# Editing a minibinder against a DUF6678 family protein

The target is a DUF6678 family protein from an unclassified Burkholderia.

Target sequence: MADAVPRGVDKEKVAALARRKFAGSLANDTKWNELITFVRDLSGWRPSYRSKWVNGHVTDWDVEWFYHLPFPFVGVEWFDIGLNAQASARHQAADQSARVLGKLAEIGFEFEARCEVVRIWGYGPKSYEDFPTAR

Starting binder sequence: GKKVKVRIHVYDKDIKEVIEDFLKKDPEDIEIDYANAPGNPPYIHVIGGPPKNPQEKPEKHQEVEFEVEEEIDEDDEKLVEKVKKVLEEVLKEL

Every structure and binding outcome here is a computed prediction, with no measurement behind it.

## Glu31Arg + Asn53His

In the binder's loops, Glu31 hydrogen-bonds to target Ser43, and Asn53 to target Asn33. If the binder carried Glu31Arg + Asn53His, would its predicted binding get stronger?

No, it is predicted to weaken, and the starting design stays. No reliable bound arrangement emerges. Either replacement could disturb a hydrogen bond, but their effects cannot be separated.

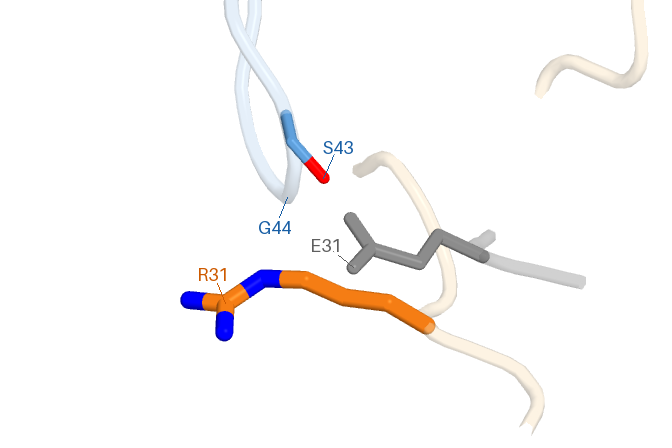
Binder edit Glu31Arg beside target Ser43 and Gly44, with the old side chain gray, the new one orange and target residues blue. Only one of the repeated predictions is pictured each time, with dashes for its possible hydrogen bonds; the description keeps to bonds found in a majority of the models.

## Asn36Ile

Binder loop residue Asn36 nestles against target Trp45, Asn84 and Ala85 and hydrogen-bonds to the target backbone at Gly82 and Ala85. Would Asn36Ile hurt the binder's modelled grip?

Yes, predicted binding weakens, and the edit is dropped. The binder cannot be placed with confidence, plausibly because isoleucine has no side-chain amide to make those bonds.

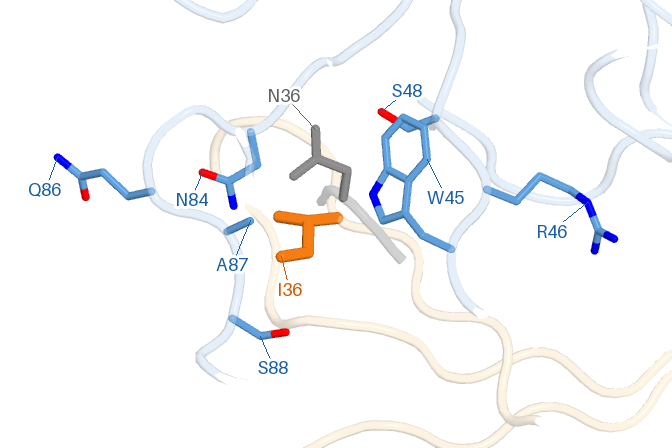
Binder edit Asn36Ile among target residues including Trp45, Ser48 and Asn84.

## Tyr11His + Glu31Lys

Tyr11, on the binder's first strand, only grazes target Phe66 and Tyr67, while binder Glu31 bonds to target Ser43. Is Tyr11His + Glu31Lys expected to reinforce the interaction?

No, the pair is expected to undermine it and is discarded. The bound position is uncertain. Both candidates with a positive charge at binder position 31 fare worse, but each carries another edit, so the charge is only a suspect.

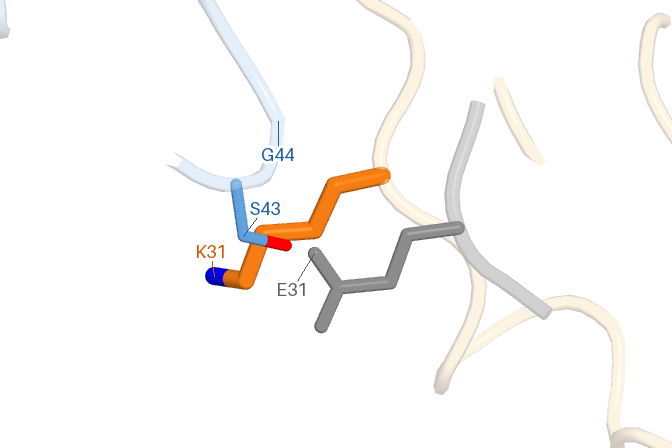
Binder edit Glu31Lys next to target Ser43 and Gly44.

## His45Glu

His45, on the binder's second strand, makes only faint contact with target Arg46. What happens to predicted binding with His45Glu?

It goes up, and this candidate becomes the best design so far. Glu45 forms a salt bridge with target Arg46 and rests against target Phe66. These gains appear to outweigh any repulsion from the target's nearby Glu64.

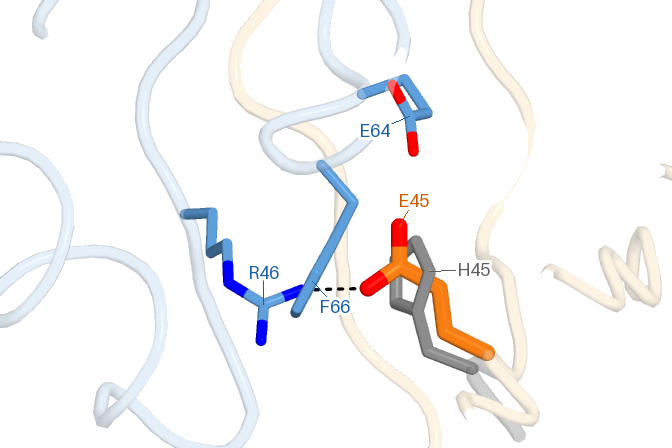
Binder edit His45Glu with target Arg46, Glu64 and Phe66.

## Tyr34Val + Ile47Leu

Binder loop residue Tyr34 pairs its backbone with that of target Gly44 and touches target Gln86 and Ser88. On the binder's second strand, Ile47 meets target Phe66. Would skipping Tyr34Val + Ile47Leu mean missing a better predicted binder?

No, computed binding declines sharply, and the pair is rejected. No dependable complex emerges. Valine shortens the reach of position 34, and leucine moves the branch point at position 47, so either might spoil the fit.

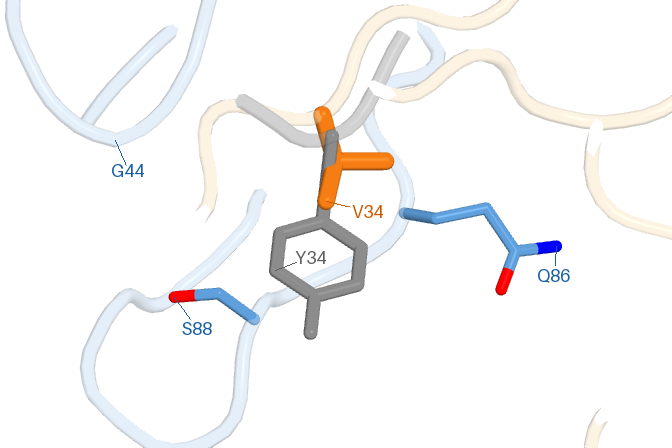
Binder edit Tyr34Val near target Gly44, Gln86 and Ser88.

## Ala35Ile

Ala35, in a binder loop, sits against target Val63. If the binder carried Ala35Ile, would its modelled binding strengthen?

No, it is predicted to stay about the same, so alanine remains. Isoleucine touches the same valine, suggesting that there is room for extra hydrophobic bulk but little to gain from it.

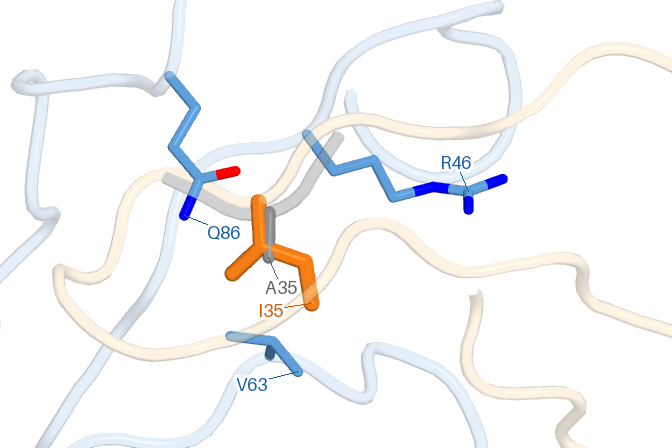
Binder edit Ala35Ile with target Arg46, Val63 and Gln86.

## Tyr11Phe + Asp33Ile

Binder Tyr11 skims target Phe66 and Tyr67. Binder loop residue Asp33 bonds to the backbone of target Gly44 and forms a salt bridge with target Arg46. Would Tyr11Phe + Asp33Ile hurt the predicted grip?

No, the predicted grip improves, and both edits join Glu45 in the best design so far. Phe11 settles against target Phe66 and Tyr67, while Ile33 trades the polar contacts for packing against target Trp45 and Arg46. Hydrogen bonds also appear from binder Ala35 to target Gln86 and from binder Tyr43 to target Val63.

Losing the hydroxyl may let the ring sit closer, and binder Glu45 may make another acid beside the arginine unnecessary. Neither edit can be credited alone.

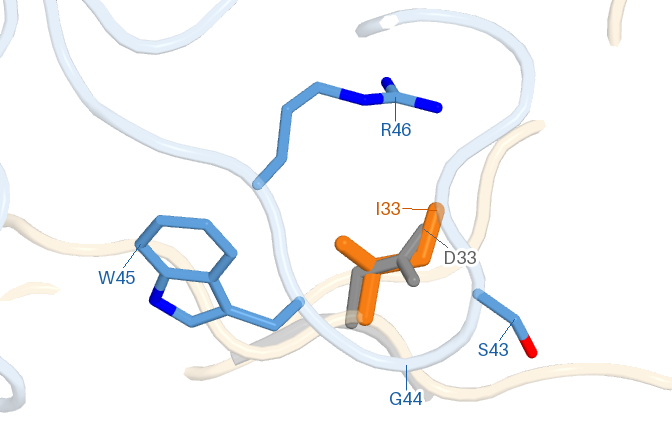
Binder edit Asp33Ile along target Ser43, Gly44, Trp45 and Arg46.

## Glu56Lys

Binder loop residue Glu56 lies just within reach of target Arg7. Is Glu56Lys likely to reinforce the modelled interaction?

No, it is predicted to undermine it severely, and glutamate stays. The candidate has no trustworthy placement. Reversing a charge near arginine could cause repulsion, though such a marginal contact hardly explains so large a loss.

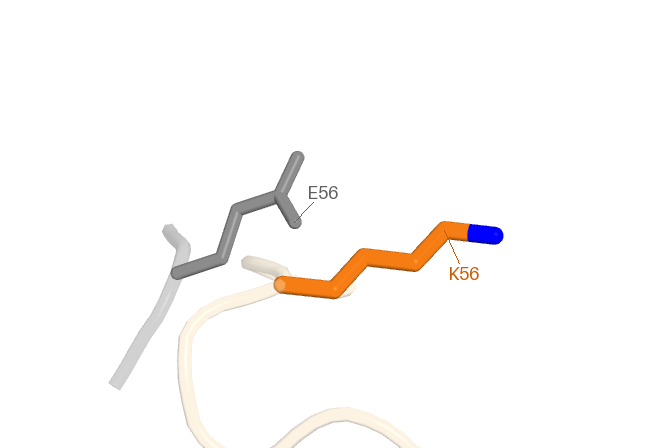
Binder edit Glu56Lys, with no target residue close enough to be drawn.

## Asn36Gln + Lys57Tyr

Binder Asn36 now hydrogen-bonds to the target backbone at Arg46, Leu83, Asn84 and Ala85, while binder loop residue Lys57 brushes target Arg7. What happens to computed binding with Asn36Gln + Lys57Tyr?

It falls steeply, and neither edit is kept. The binder shifts, Gln36 exchanges those bonds for a link to the backbone of target Gln86, and Tyr57 scarcely reaches target Tyr67. Binder His9 also loses its hydrogen bond to target Glu64. Glutamine's extra methylene may push the amide past its partners, although Tyr57 could contribute too.

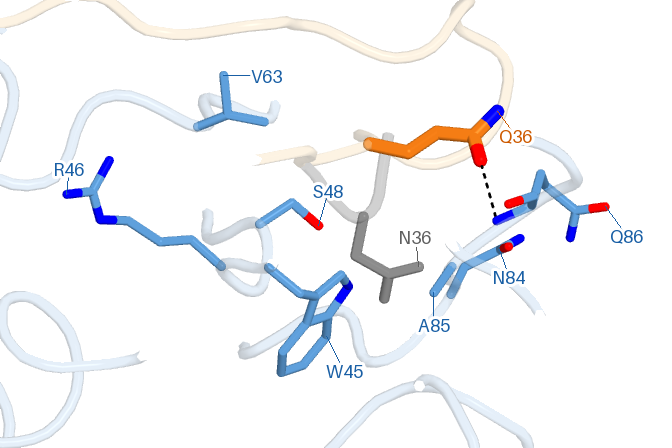
Binder edit Asn36Gln among target residues including Trp45, Asn84, Ala85 and Gln86.

## His9Asp

His9, on the binder's first strand, touches and hydrogen-bonds to target Glu64. Would leaving out His9Asp mean missing a better predicted binder?

No, modelled binding drops a long way, and the edit is set aside. No convincing bound structure is found. Aspartate would face the glutamate with a like charge, so repulsion probably replaces the hydrogen bond.

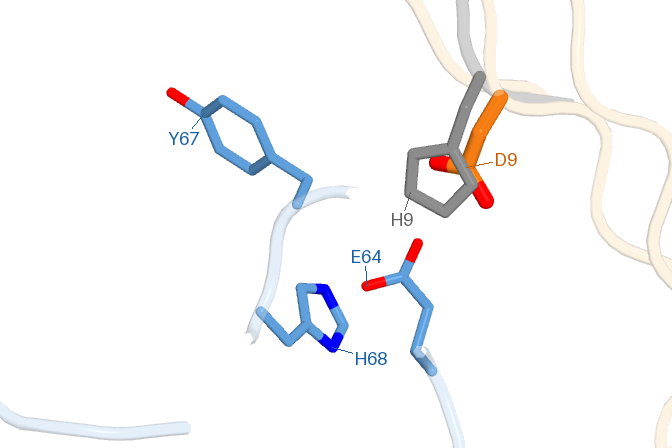
Binder edit His9Asp, laid onto the earlier design's pose, with target Glu64, Tyr67 and His68.

## Pro54Tyr

Binder loop residue Pro54 leans against Asn33 and Ile36 on a target helix. If the binder carried Pro54Tyr, would stronger binding be expected?

No, much weaker binding is expected, and proline stays. Yet Tyr54 touches target Ile36, Leu69, Pro70, Phe71 and Phe73 and bonds to the target backbone. Elsewhere, binder Asn36 loses its bonds to target Leu83 and Ala85, and binder Ala35 its bond to target Gln86. Proline may hold the loop in a useful shape, or the large ring may unsettle the binder's seating. Broader local contact need not improve the whole interface.

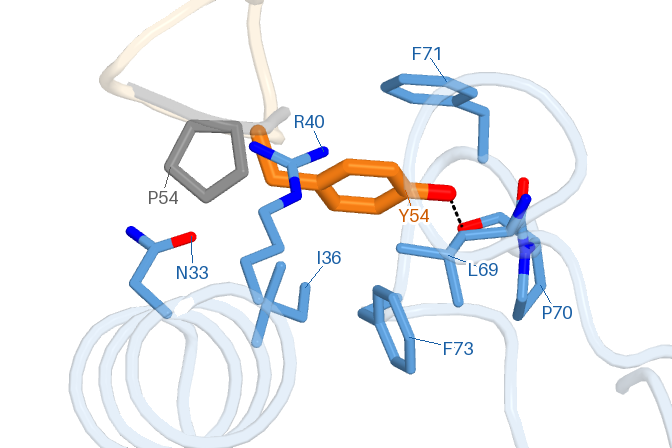
Binder edit Pro54Tyr with target residues including Asn33, Ile36, Pro70 and Phe73.

## Ile33Glu

Binder Ile33 lies against target Trp45 and Arg46. Would Ile33Glu hurt the computed grip?

Yes, predicted binding weakens, so isoleucine is retained. Glu33 hydrogen-bonds to the backbone of target Gly44 and Trp45 but forms no salt bridge with Arg46, and binder Glu31 loses its bond to target Ser43. Nonpolar packing seems worth more here than the new bonds, perhaps because stripping water from a carboxylate is costly.

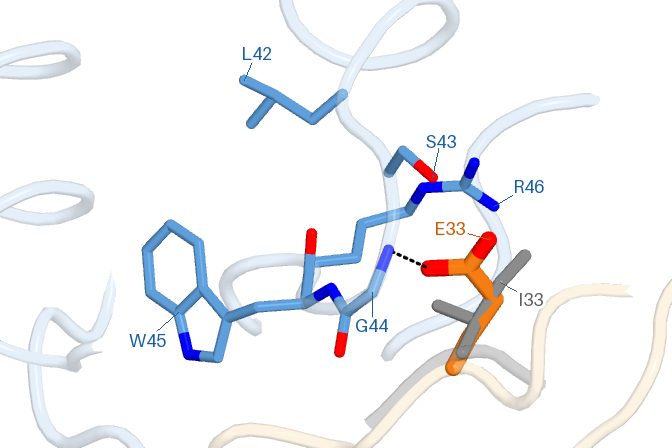
Binder edit Ile33Glu beside the target stretch from Leu42 to Arg46.

## Asn36Ile + Gln55Met

Binder Asn36 bonds to the target backbone around Asn84. Binder loop residue Gln55 bonds to target Asp29, Asn33 and the Phe73 backbone, and touches target Phe71 and Phe73. Is Asn36Ile + Gln55Met expected to reinforce the interaction?

No, the prediction is far weaker binding, and both edits are dropped. Ile36 still touches target Asn84, and Met55 lies against target Asp29, Trp32, Asn33 and Phe73, but the side-chain hydrogen bonds are gone, which probably explains the loss. Since Asn36Ile alone harms the starting design, methionine's share is unclear.

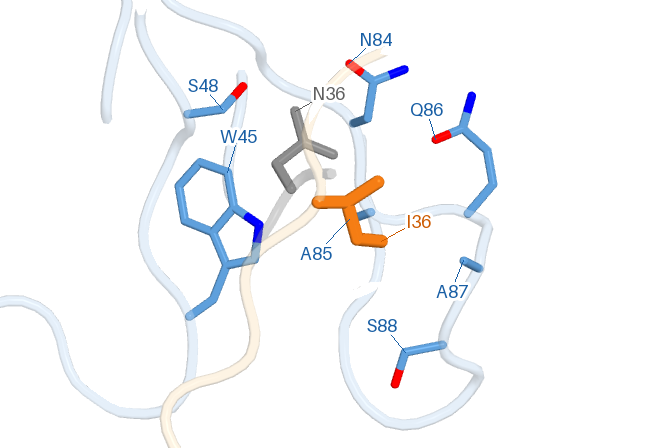
Binder edit Asn36Ile near target residues including Trp45, Ser48, Asn84 and Ala85.

## Lys2Arg

Lys2, on the binder's first strand, has no lasting contact with the target. What happens to predicted binding with Lys2Arg?

It stays about level, and lysine remains. Arg2 only brushes target Ser88, and a few contacts elsewhere come and go. Keeping the same charge at the edge of the interface probably matters little.

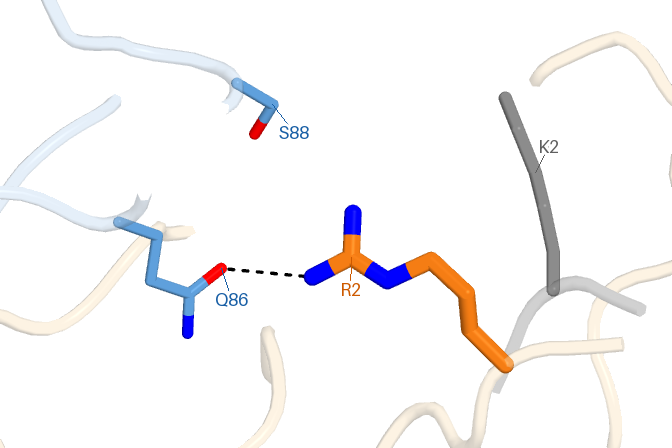
Binder edit Lys2Arg, with the old binder laid onto the new pose, near target Gln86 and Ser88.

## His9Gln

Binder His9 rests against target Glu64 and hydrogen-bonds to it. Would passing over His9Gln mean missing a better predicted binder?

Yes, computed binding improves, and the edit enters the best design so far. Gln9 keeps both the contact and the bond with target Glu64. Its flexible, neutral amide may offer better bonding geometry, but the contacts alone do not explain the gain.

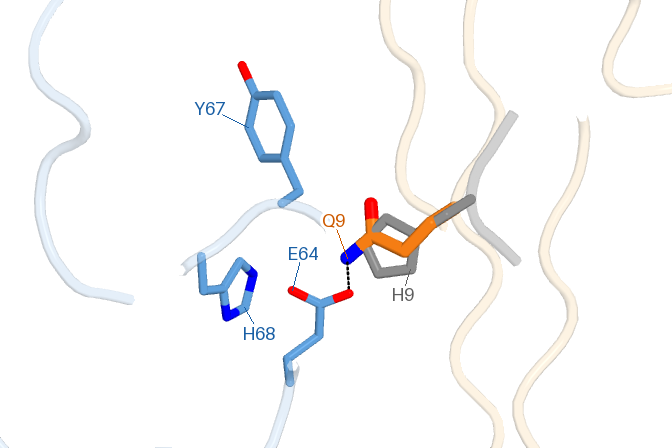
Binder edit His9Gln with target Glu64, Tyr67 and His68.

## Gln9Ala

Binder Gln9 now supplies the hydrogen bond to target Glu64. If the binder carried Gln9Ala, would its predicted binding get stronger?

No, it is predicted to weaken, and glutamine stays. Ala9 makes no consistent contact with the target. This suggests that reaching the glutamate matters, and that simply removing histidine does not account for glutamine's advantage.

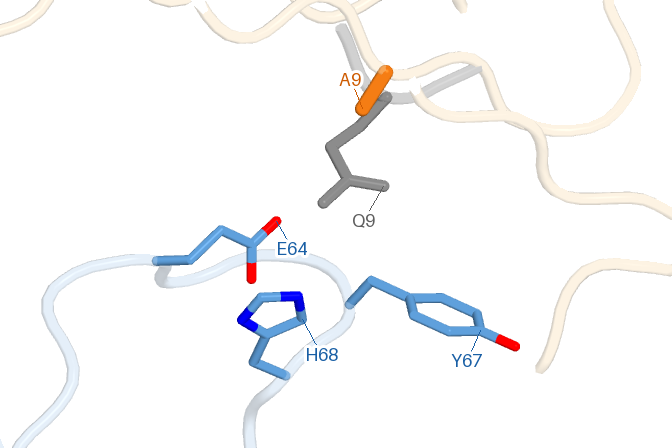
Binder edit Gln9Ala near target Glu64, Tyr67 and His68.

## Gln9Trp + Asn40Val

Binder Gln9 bonds to target Glu64, while binder loop residue Asn40 touches target Val63 and bonds through its backbone to target Gln86. Would Gln9Trp + Asn40Val hurt the modelled grip?

Yes, predicted binding weakens greatly, and the pair is rejected. Trp9 presses against target Glu64 and Phe66, and Val40 still meets target Val63, but both positions lose their hydrogen bonds. Bonds from binder Asn53 to target Asn33 and from binder Glu63 to target His68 also disappear. The bulky indole may disturb the fit, though valine could share the blame.

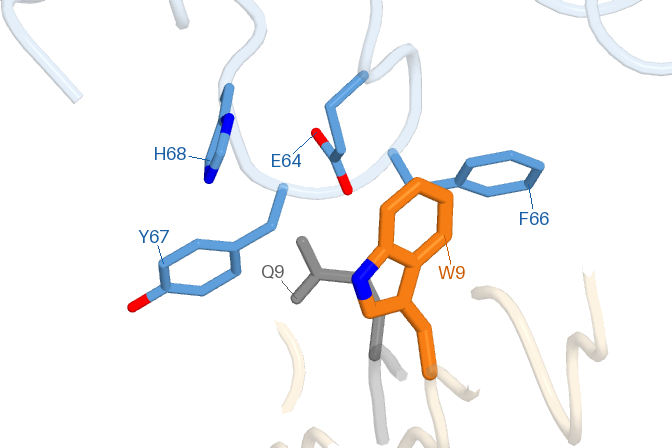
Binder edit Gln9Trp with target Glu64, Phe66, Tyr67 and His68.

## His9Gln + Tyr11Phe + Asp33Ile + His45Glu

The best design overall carries these four edits. It is predicted to bind far better than the starting design, and its interface is modelled with confidence.

Final binder sequence: GKKVKVRIQVFDKDIKEVIEDFLKKDPEDIEIIYANAPGNPPYIEVIGGPPKNPQEKPEKHQEVEFEVEEEIDEDDEKLVEKVKKVLEEVLKEL

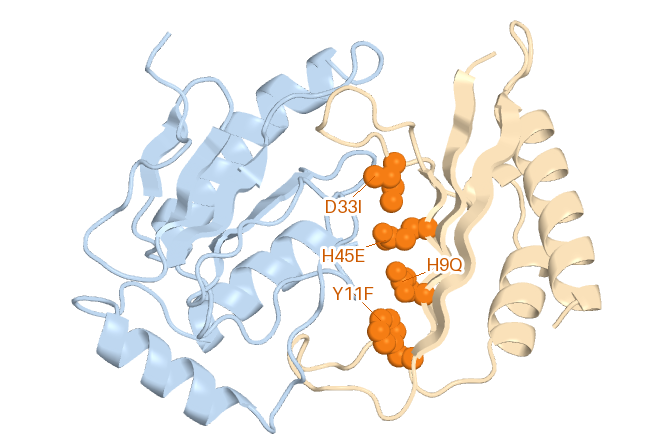
The whole final complex, with the target pale blue, the binder pale orange and side chains that differ from the start as orange spheres.

## What this target wants from a binder

On the binder's strands, the predictions favor a neutral hydrogen-bond donor, Gln9, facing target Glu64, and an acid, Glu45, facing target Arg46. They also favor nonpolar Phe11 and loop residue Ile33, introduced together, against target Phe66 and Tyr67 and target Trp45 and Arg46 respectively.

In the binder's loops, they favor the short amide of Asn36 for bonding to the target backbone around Asn84, and compact Pro54 against the target helix. Binder Glu31 and Gln55 supply further hydrogen bonds, and Tyr34 and Ile47 supply packing, though the case for keeping these rests on paired edits.

The predictions disfavor aspartate or alanine at binder position 9, glutamate at 33, isoleucine at 36, tyrosine at 54 and lysine at 56. They offer little reward for enlarging position 35, or for greasy bulk that displaces a well-placed amide.